The target is a LysR family transcriptional regulator from Enterobacteriaceae, possibly a single domain of it.

Target sequence: MELRQLRYFVRIIETGSMGSAAQDLDIGVSALSQQMSRLENELAIRLLQRTSRGVTPTNAGLAFYSQAQLALRHADNAILAAREARLSGHVSVGMAPSTASILGILYPCHAGKLCRCPTACGGKLVR

Starting minibinder: SLRNATITVTVEGPDGKKATDTGPVEYEEDDFQKVIDVARDMVFVKADELGVDLSEDDFEPEIIDKRSARVKIKGKNYILRIDENGNAILTRIN

The two are predicted to dock like this:
């Protein structure tokens, strides 16, 4: 199982269309189809279904989608953590902006401070 | 053993407009279903571009042998066959 397969799967679900996903990913439809087939075969589980309204996840596909998004976020965070450690000699903990919500919820910051703006804590907003 | 083919699909919409896609597929010699599955996804994409609603139940393959299948798509009959040059073409019958 490869991270690019998770990125491809997530993009298909987000767009609801294998054609739109292939275009966004700058690959051919046949290549995207084969990567999804390989993923489903490795799991022995159908993740996608084709309907008159486009491509939608199966029940297993929806559960997998939730975990695939988390895995991709952690992979991105691992890269960011490595870059922060290289530049500063340490990694700031608790500064991830992903917990931002409506009406200015305060973020956990380094050293126990709370911030209204994610960027003020040295983190970036993660979608 | 692993083989390569080039799939070409052409879909015709209700207004007579056509859309074509071509792409490679890697498959095992005894797993023609792989070629059929990729062709199906290519057909669905082109059908969506033409505003033709398709679902999995509308794509009805029947394997003939290791290199060919009949495919019924919304009442229209096609054949998908890999030729000796490795081209897999979805062709309408009559």
């Amino acid at each position: 199982m490869e991270l690019r397969q998770l990125r491809y799967f997530v993009r298909i679900i987000e767009t609801g269309s294998m054609g739109s996903a292939a275009q966004d990913l700058d690959i051919g439809v046949s290549a995207l189809s084969q990567q999804m087939s390989r993923l489903e075969n490795e799991l022995a589980i159908r993740l996608l279904q084709r309907t008159s309204r486009g491509v939608t996840p199966t029940n297993a596909g929806l559960a997998f989608y939730s975990q695939a998004q988390l895995a991709l976020r952690h992979a991105d965070n691992a890269i960011l953590a490595a870059r922060e450690a290289r530049l500063s000699g340490h990694v700031s903990v608790g500064m991830a902006p992903s917990t931002a919500s409506i009406l200015g919820i305060l973020y956990p910051c380094h050293a126990g401070k709370l911030c209204r703006c994610p960027t003020a804590c040295g983190g970036k907003l993660v979608r | 053993s692993l083989r390569n083919a080039t799939i070409t699909v052409t879909v015709e919409g209700p207004d007579g407009k056509k859309a074509t896609d071509t792409g490679p597929v890697e498959y095992e010699e005894d797993d023609f279903q792989k070629v059929i599955d990729v062709a199906r996804d290519m057909v669905f994409v082109k059908a969506d571009e033409l505003g033709v609603d398709l679902s999995e139940d509308d794509f009805e393959p029947e394997i003939i042998d290791k290199r060919s299948a009949r495919v019924k798509i919304k009442g229209k009959n096609y054949i998908l066959r890999i030729d000796e040059n490795g081209n897999a073409i979805l062709t309408r019958i009559n």

All structures and effects on binding described here are computed predictions, not laboratory measurements.

What happens with alanine in place of the binder's Val25, a strand residue resting against target Gln34? Predicted binding is about the same. Alanine only grazes Gln34, so the fuller contact seems dispensable here, and the starting design remains the incumbent.

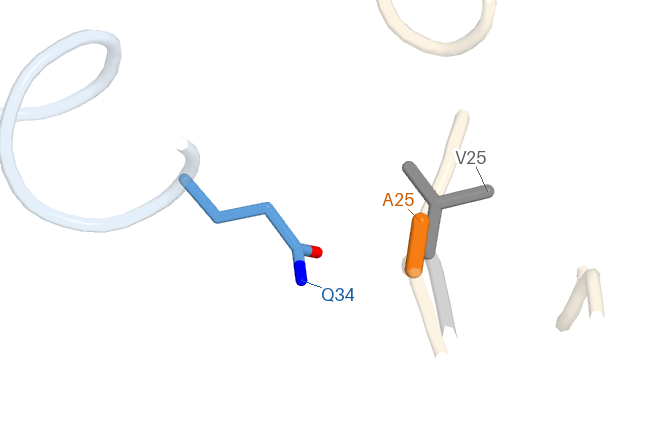
Alanine in place of Val25 near target Gln34, with the old side chain gray, the new one orange and target residues blue. Each close-up shows one of several predicted models, with close polar atoms joined by dashes; the discussion ignores those that don't recur across predictions.

How about leucine in place of the binder's Pro24, whose backbone hydrogen-bonds to target Ser30 and Gln34? This variant underperforms in silico. Those bonds survive, leaving the loss unexplained, though proline's rigidity may help shape the strand.

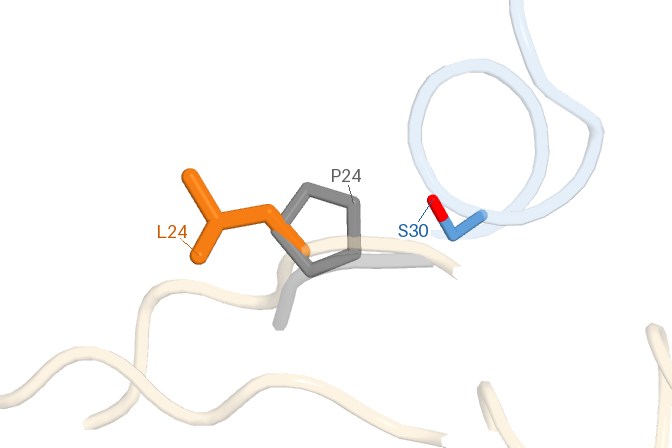
Leucine in place of Pro24, near target Ser30.

What if the binder's first helix takes proline in place of Lys34 and leucine in place of Asp41? Lys34 sits near the like-charged target Arg38, while Asp41 touches target Met18, hydrogen-bonds to Ser33 and forms a salt bridge with Arg50. The pair is predicted to diminish binding sharply, and no reliable bound arrangement emerges. Proline can disrupt a helix and leucine cannot make aspartate's polar contacts, so either could be responsible.

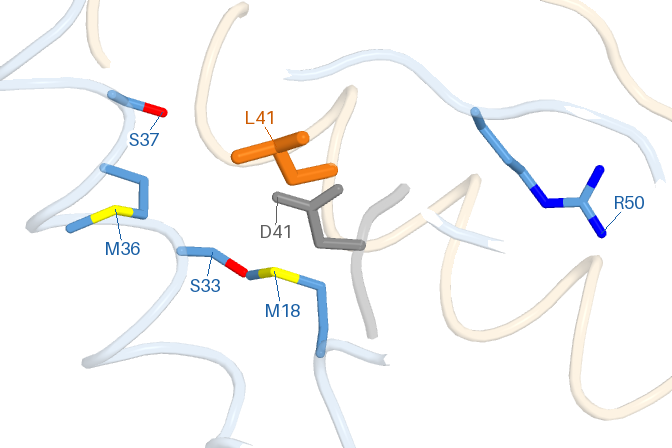
Leucine in place of Asp41, with target Met18, Ser33, Met36, Ser37 and Arg50.

What does aspartate do in place of the binder's Val38, which lies on the same helix against target Ser30 and Gln34? It underperforms badly in silico. The model cannot place the binder with confidence, probably because burying a charge in this close contact is costly.

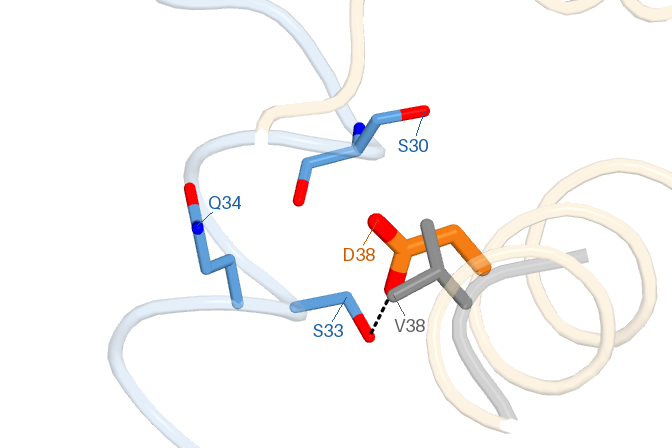
Aspartate in place of Val38, with target Ser30, Ser33 and Gln34.

And arginine in place of the binder's Glu56? This loop residue forms a salt bridge with target Arg46 and lies against Arg50, hydrogen-bonded backbone to backbone. The mutation is predicted to diminish binding greatly. The new arginine sits near Arg46, likely turning attraction into repulsion, and contacts with target Met18 and Thr51 disappear elsewhere.

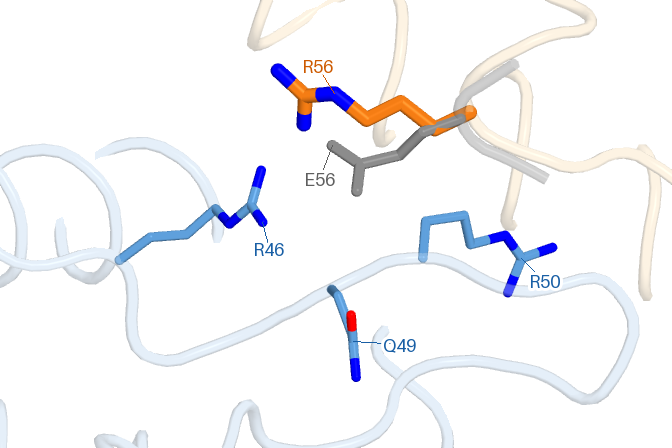
Arginine in place of Glu56, with target Arg46, Gln49 and Arg50.

Next door, what comes of threonine in place of the binder's Ser55, which leans on target Thr51? The variant outperforms in silico and becomes the incumbent. Threonine only brushes target Arg50, Thr51 and Ser52, and binder Glu56 loses its backbone bond to Arg50, so the contacts do not explain the gain. Perhaps the branched side chain steadies the loop.

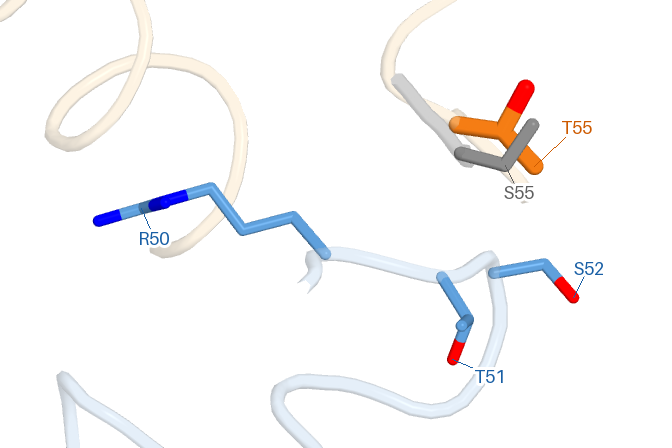
Threonine in place of Ser55, with target Arg50, Thr51 and Ser52.

How does tyrosine fare in place of the binder's Glu56, which still pairs with target Arg46 and touches Arg50? It is predicted to diminish binding. The salt bridge goes, tyrosine hardly reaches Arg50, and binder Phe44 loses its contact there too. Together with the arginine result, this suggests that the position needs negative charge.

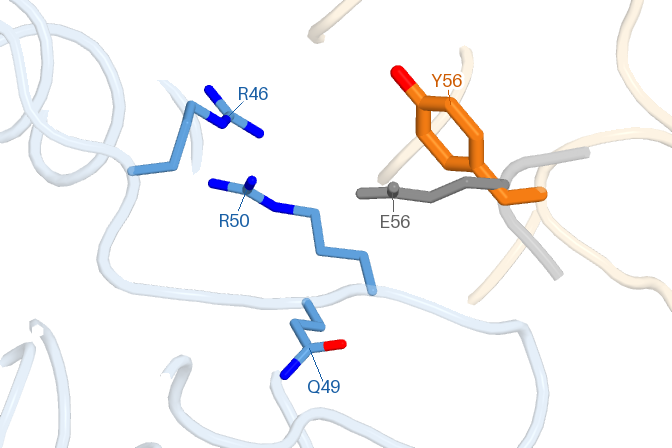
Tyrosine in place of Glu56, with target Arg46, Gln49 and Arg50.

What about methionine in place of the binder's Lys34, now just skimming target Gln34? This mutation is predicted to boost binding and joins Thr55 in the incumbent. Methionine settles against target Gln34 and Ser37, binder Glu26 gains a backbone hydrogen bond to target Arg38, and binder Phe44 reaches target Thr51 and Ser52. An uncharged side chain plausibly fits better than lysine so close to Arg38.

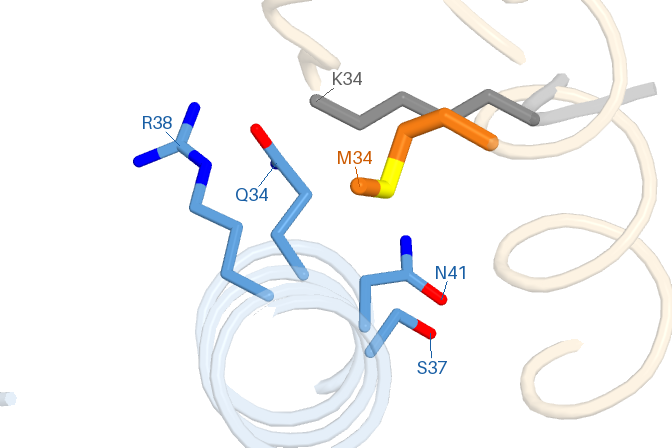
Methionine in place of Lys34, with target Gln34, Ser37, Arg38 and Asn41.

What follows from glutamate in place of the binder's Val38, nestled among target Ser30, Ser33 and Gln34? The variant underperforms severely in silico, with no trustworthy bound structure. Both acids tried here fare alike, which suggests that extra reach does not make a negative charge tolerable.

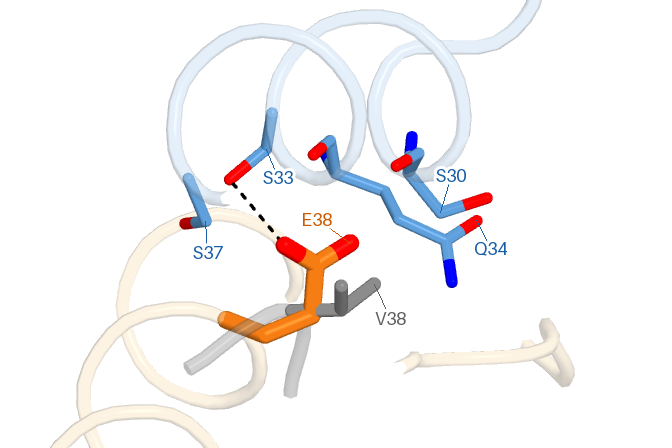
Glutamate in place of Val38, with target Ser30, Ser33, Gln34 and Ser37.

What of leucine in place of Ile64 and lysine in place of Arg67, binder strand and loop residues with no steady target contact? Predicted binding holds level, and the incumbent stays. Both mutations are conservative, and neither new residue engages the target.

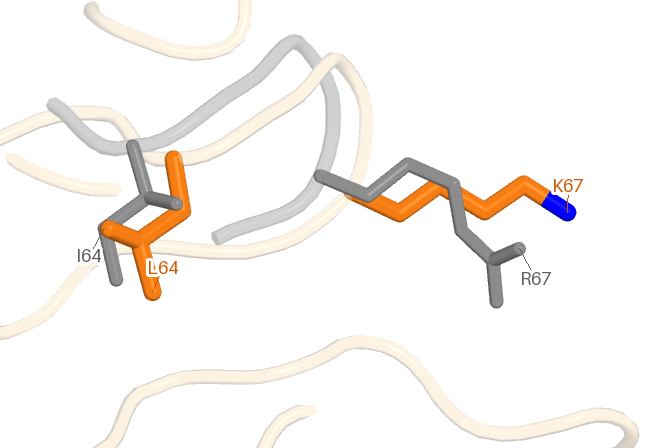
Leucine in place of Ile64 and lysine in place of Arg67, with no target residue close enough to draw.

How does the binder's first helix respond to leucine in place of both Met34 and Phe44? Met34 touches target Gln34 and Ser37, and Phe44 covers target Arg50, Thr51 and Ser52. The variant roughly ties in silico and is not kept. Leu34 makes only glancing contacts, and Leu44 retains just Arg50. The binder's loop gains contacts through Thr55 and Glu56 while losing others through Val52 and Asp53, so the changes may cancel.

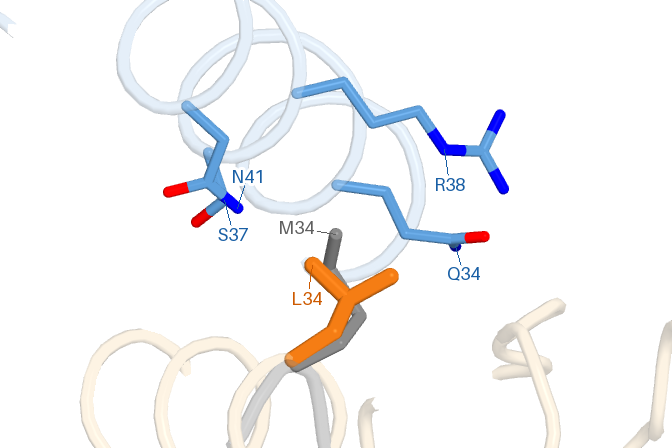
Leucine in place of Met34, with target Gln34, Ser37, Arg38 and Asn41.

What happens with glutamate in place of the binder's Gly23, a strand residue scarcely touching target Ser30? It is predicted to diminish binding. Glutamate lies against target Gly28, Val29 and Ser30, hydrogen-bonding to the latter two. However, binder Pro24 and Val25 lose contacts with target Gln34, and binder Glu26 loses its backbone bond to target Arg38. The new contacts seem to come at the cost of displacing the strand.

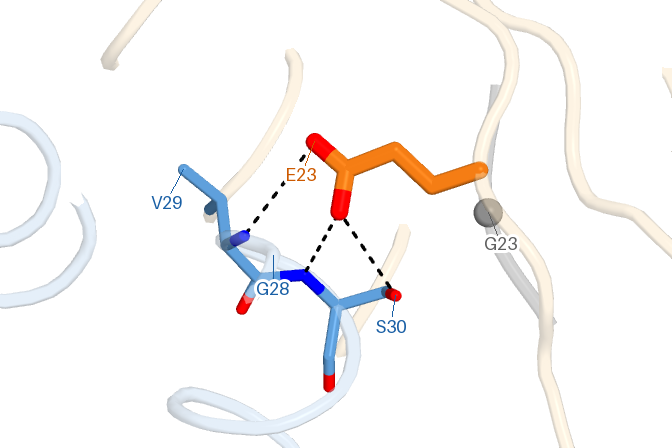
Glutamate in place of Gly23, with target Gly28, Val29 and Ser30.

How about histidine in place of the binder's Leu54, whose backbone hydrogen-bonds to target Ser52? Little changes in silico, and the incumbent stands. The backbone-to-backbone bond persists, although some contacts of binder Pro24 and Phe44 fade. This loop position probably works mainly through its backbone.

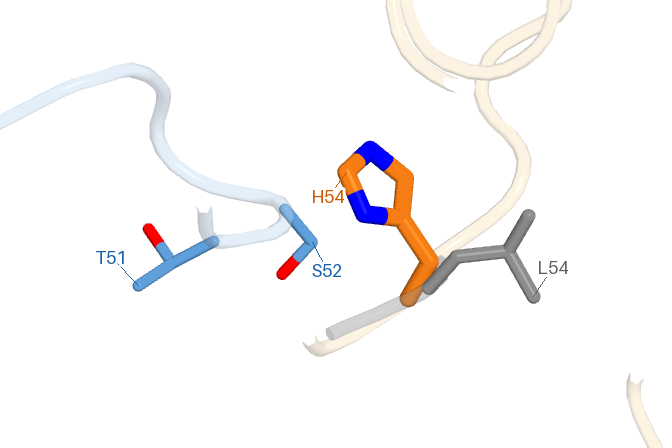
Histidine in place of Leu54, with target Thr51 and Ser52.

What if the binder takes alanine in place of Val25 and glutamate in place of Asp41? Val25 touches target Gln34, while Asp41 meets target Met18, Ser33 and Arg50. Together they are predicted to diminish binding steeply. Alanine again only grazes Gln34. Glutamate still touches Met18 and Ser33 but loses the hydrogen bond and salt bridge, and Arg50 pairs with binder Asp48 instead. Since the alanine was neutral in the starting design, the longer acid is the likelier cause, though it is not tested alone.

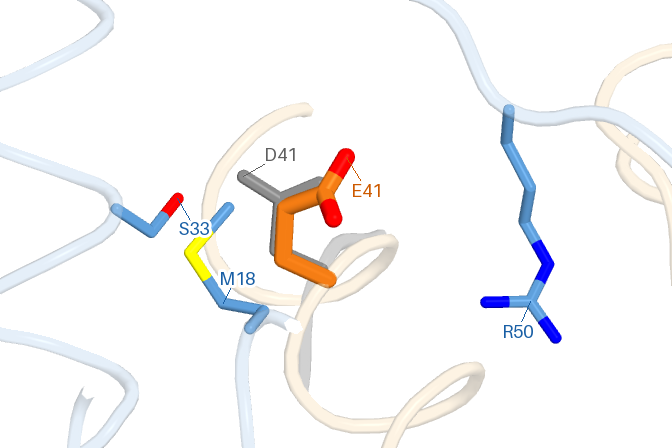
Glutamate in place of Asp41, with target Met18, Ser33 and Arg50.

What comes of leucine in place of Phe44 with glycine in place of Asp48? Both binder helix residues touch target Ser52, and Phe44 also meets Arg50 and Thr51. This variant outperforms in silico and takes over as incumbent. Leucine keeps phenylalanine's contacts, glycine all but leaves Ser52, and binder Glu56 gains a salt bridge to target Arg50, while binder Pro24 loses its bond to target Gln34. Removing Asp48 might free Arg50 for Glu56, but neither mutation can be credited alone.

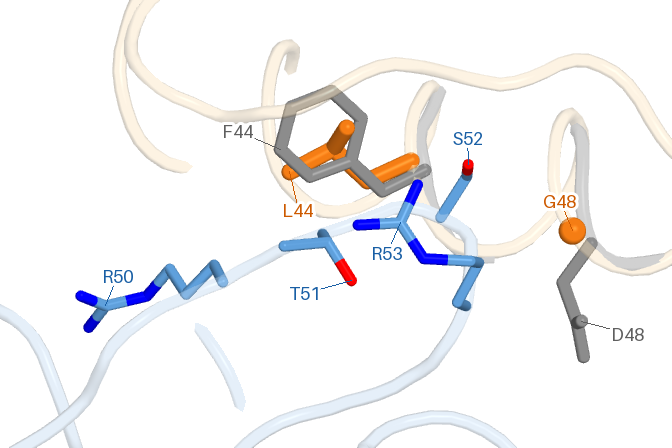
Leucine in place of Phe44 and glycine in place of Asp48, with target Arg50, Thr51, Ser52 and Arg53.

And leucine in place of Pro24 with histidine in place of Leu44? The binder's Pro24 bonds through its backbone to target Ser30, and Leu44 lies along target Arg50, Thr51 and Ser52. The combination underperforms in silico. Leu24 keeps its bond, while histidine touches target Arg50 and Gly54 and hydrogen-bonds to the Thr51 backbone. The binder's loop, however, loses hydrogen bonds to target Ser52 and a salt bridge to Arg53. That rearrangement may matter, but Leu24 was unfavorable by itself earlier, so histidine's share is uncertain.

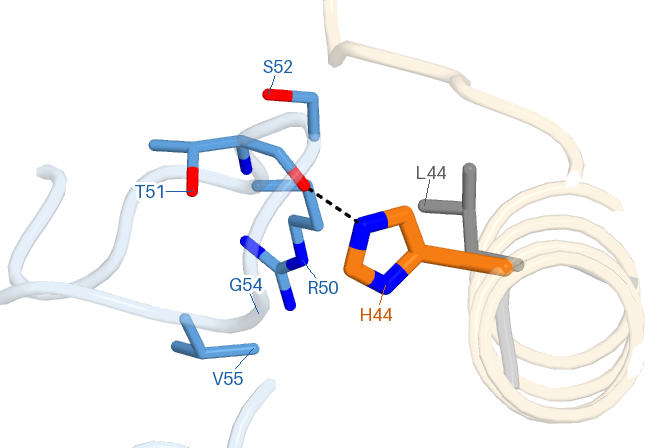
Histidine in place of Leu44, with target Arg50, Thr51, Ser52, Gly54 and Val55.

The best design carries Met34, Leu44, Gly48 and Thr55. It far outperforms the starting binder in silico, and its interface is predicted with confidence.

Final sequence: SLRNATITVTVEGPDGKKATDTGPVEYEEDDFQMVIDVARDMVLVKAGELGVDLTEDDFEPEIIDKRSARVKIKGKNYILRIDENGNAILTRIN

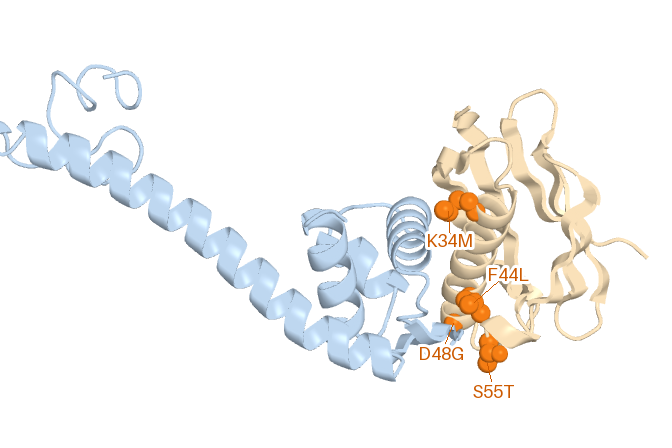
The final complex, with the target pale blue, the binder pale orange and side chains that differ from the start as orange spheres.

The predictions favor a binder helix that lays nonpolar side chains along the target: Met34 against target Gln34 and Ser37, Val38 against Ser30, Ser33 and Gln34, and Val45, never varied, against Met18, Gly19 and Val29. Binder Leu44, favored in company with Gly48, covers target Arg50 through Ser52. The target's arginines appear to want well-placed acids, with binder Glu26 at Arg38, Asp53 at Arg53, Glu56 at Arg46 and Arg50, and the short Asp41 linking Ser33 and Arg50.

On either side of the helix, the predictions favor preserving backbone hydrogen bonds, with Gly23 and Pro24 in the binder's strand and Thr55 in the loop that runs along target Arg50 to Ser52. They argue against an acid at binder position 38, lysine at 34, giving up the negative charge at 56 and, less certainly, replacing Asp41. They also caution against new contacts that pull the existing ones apart.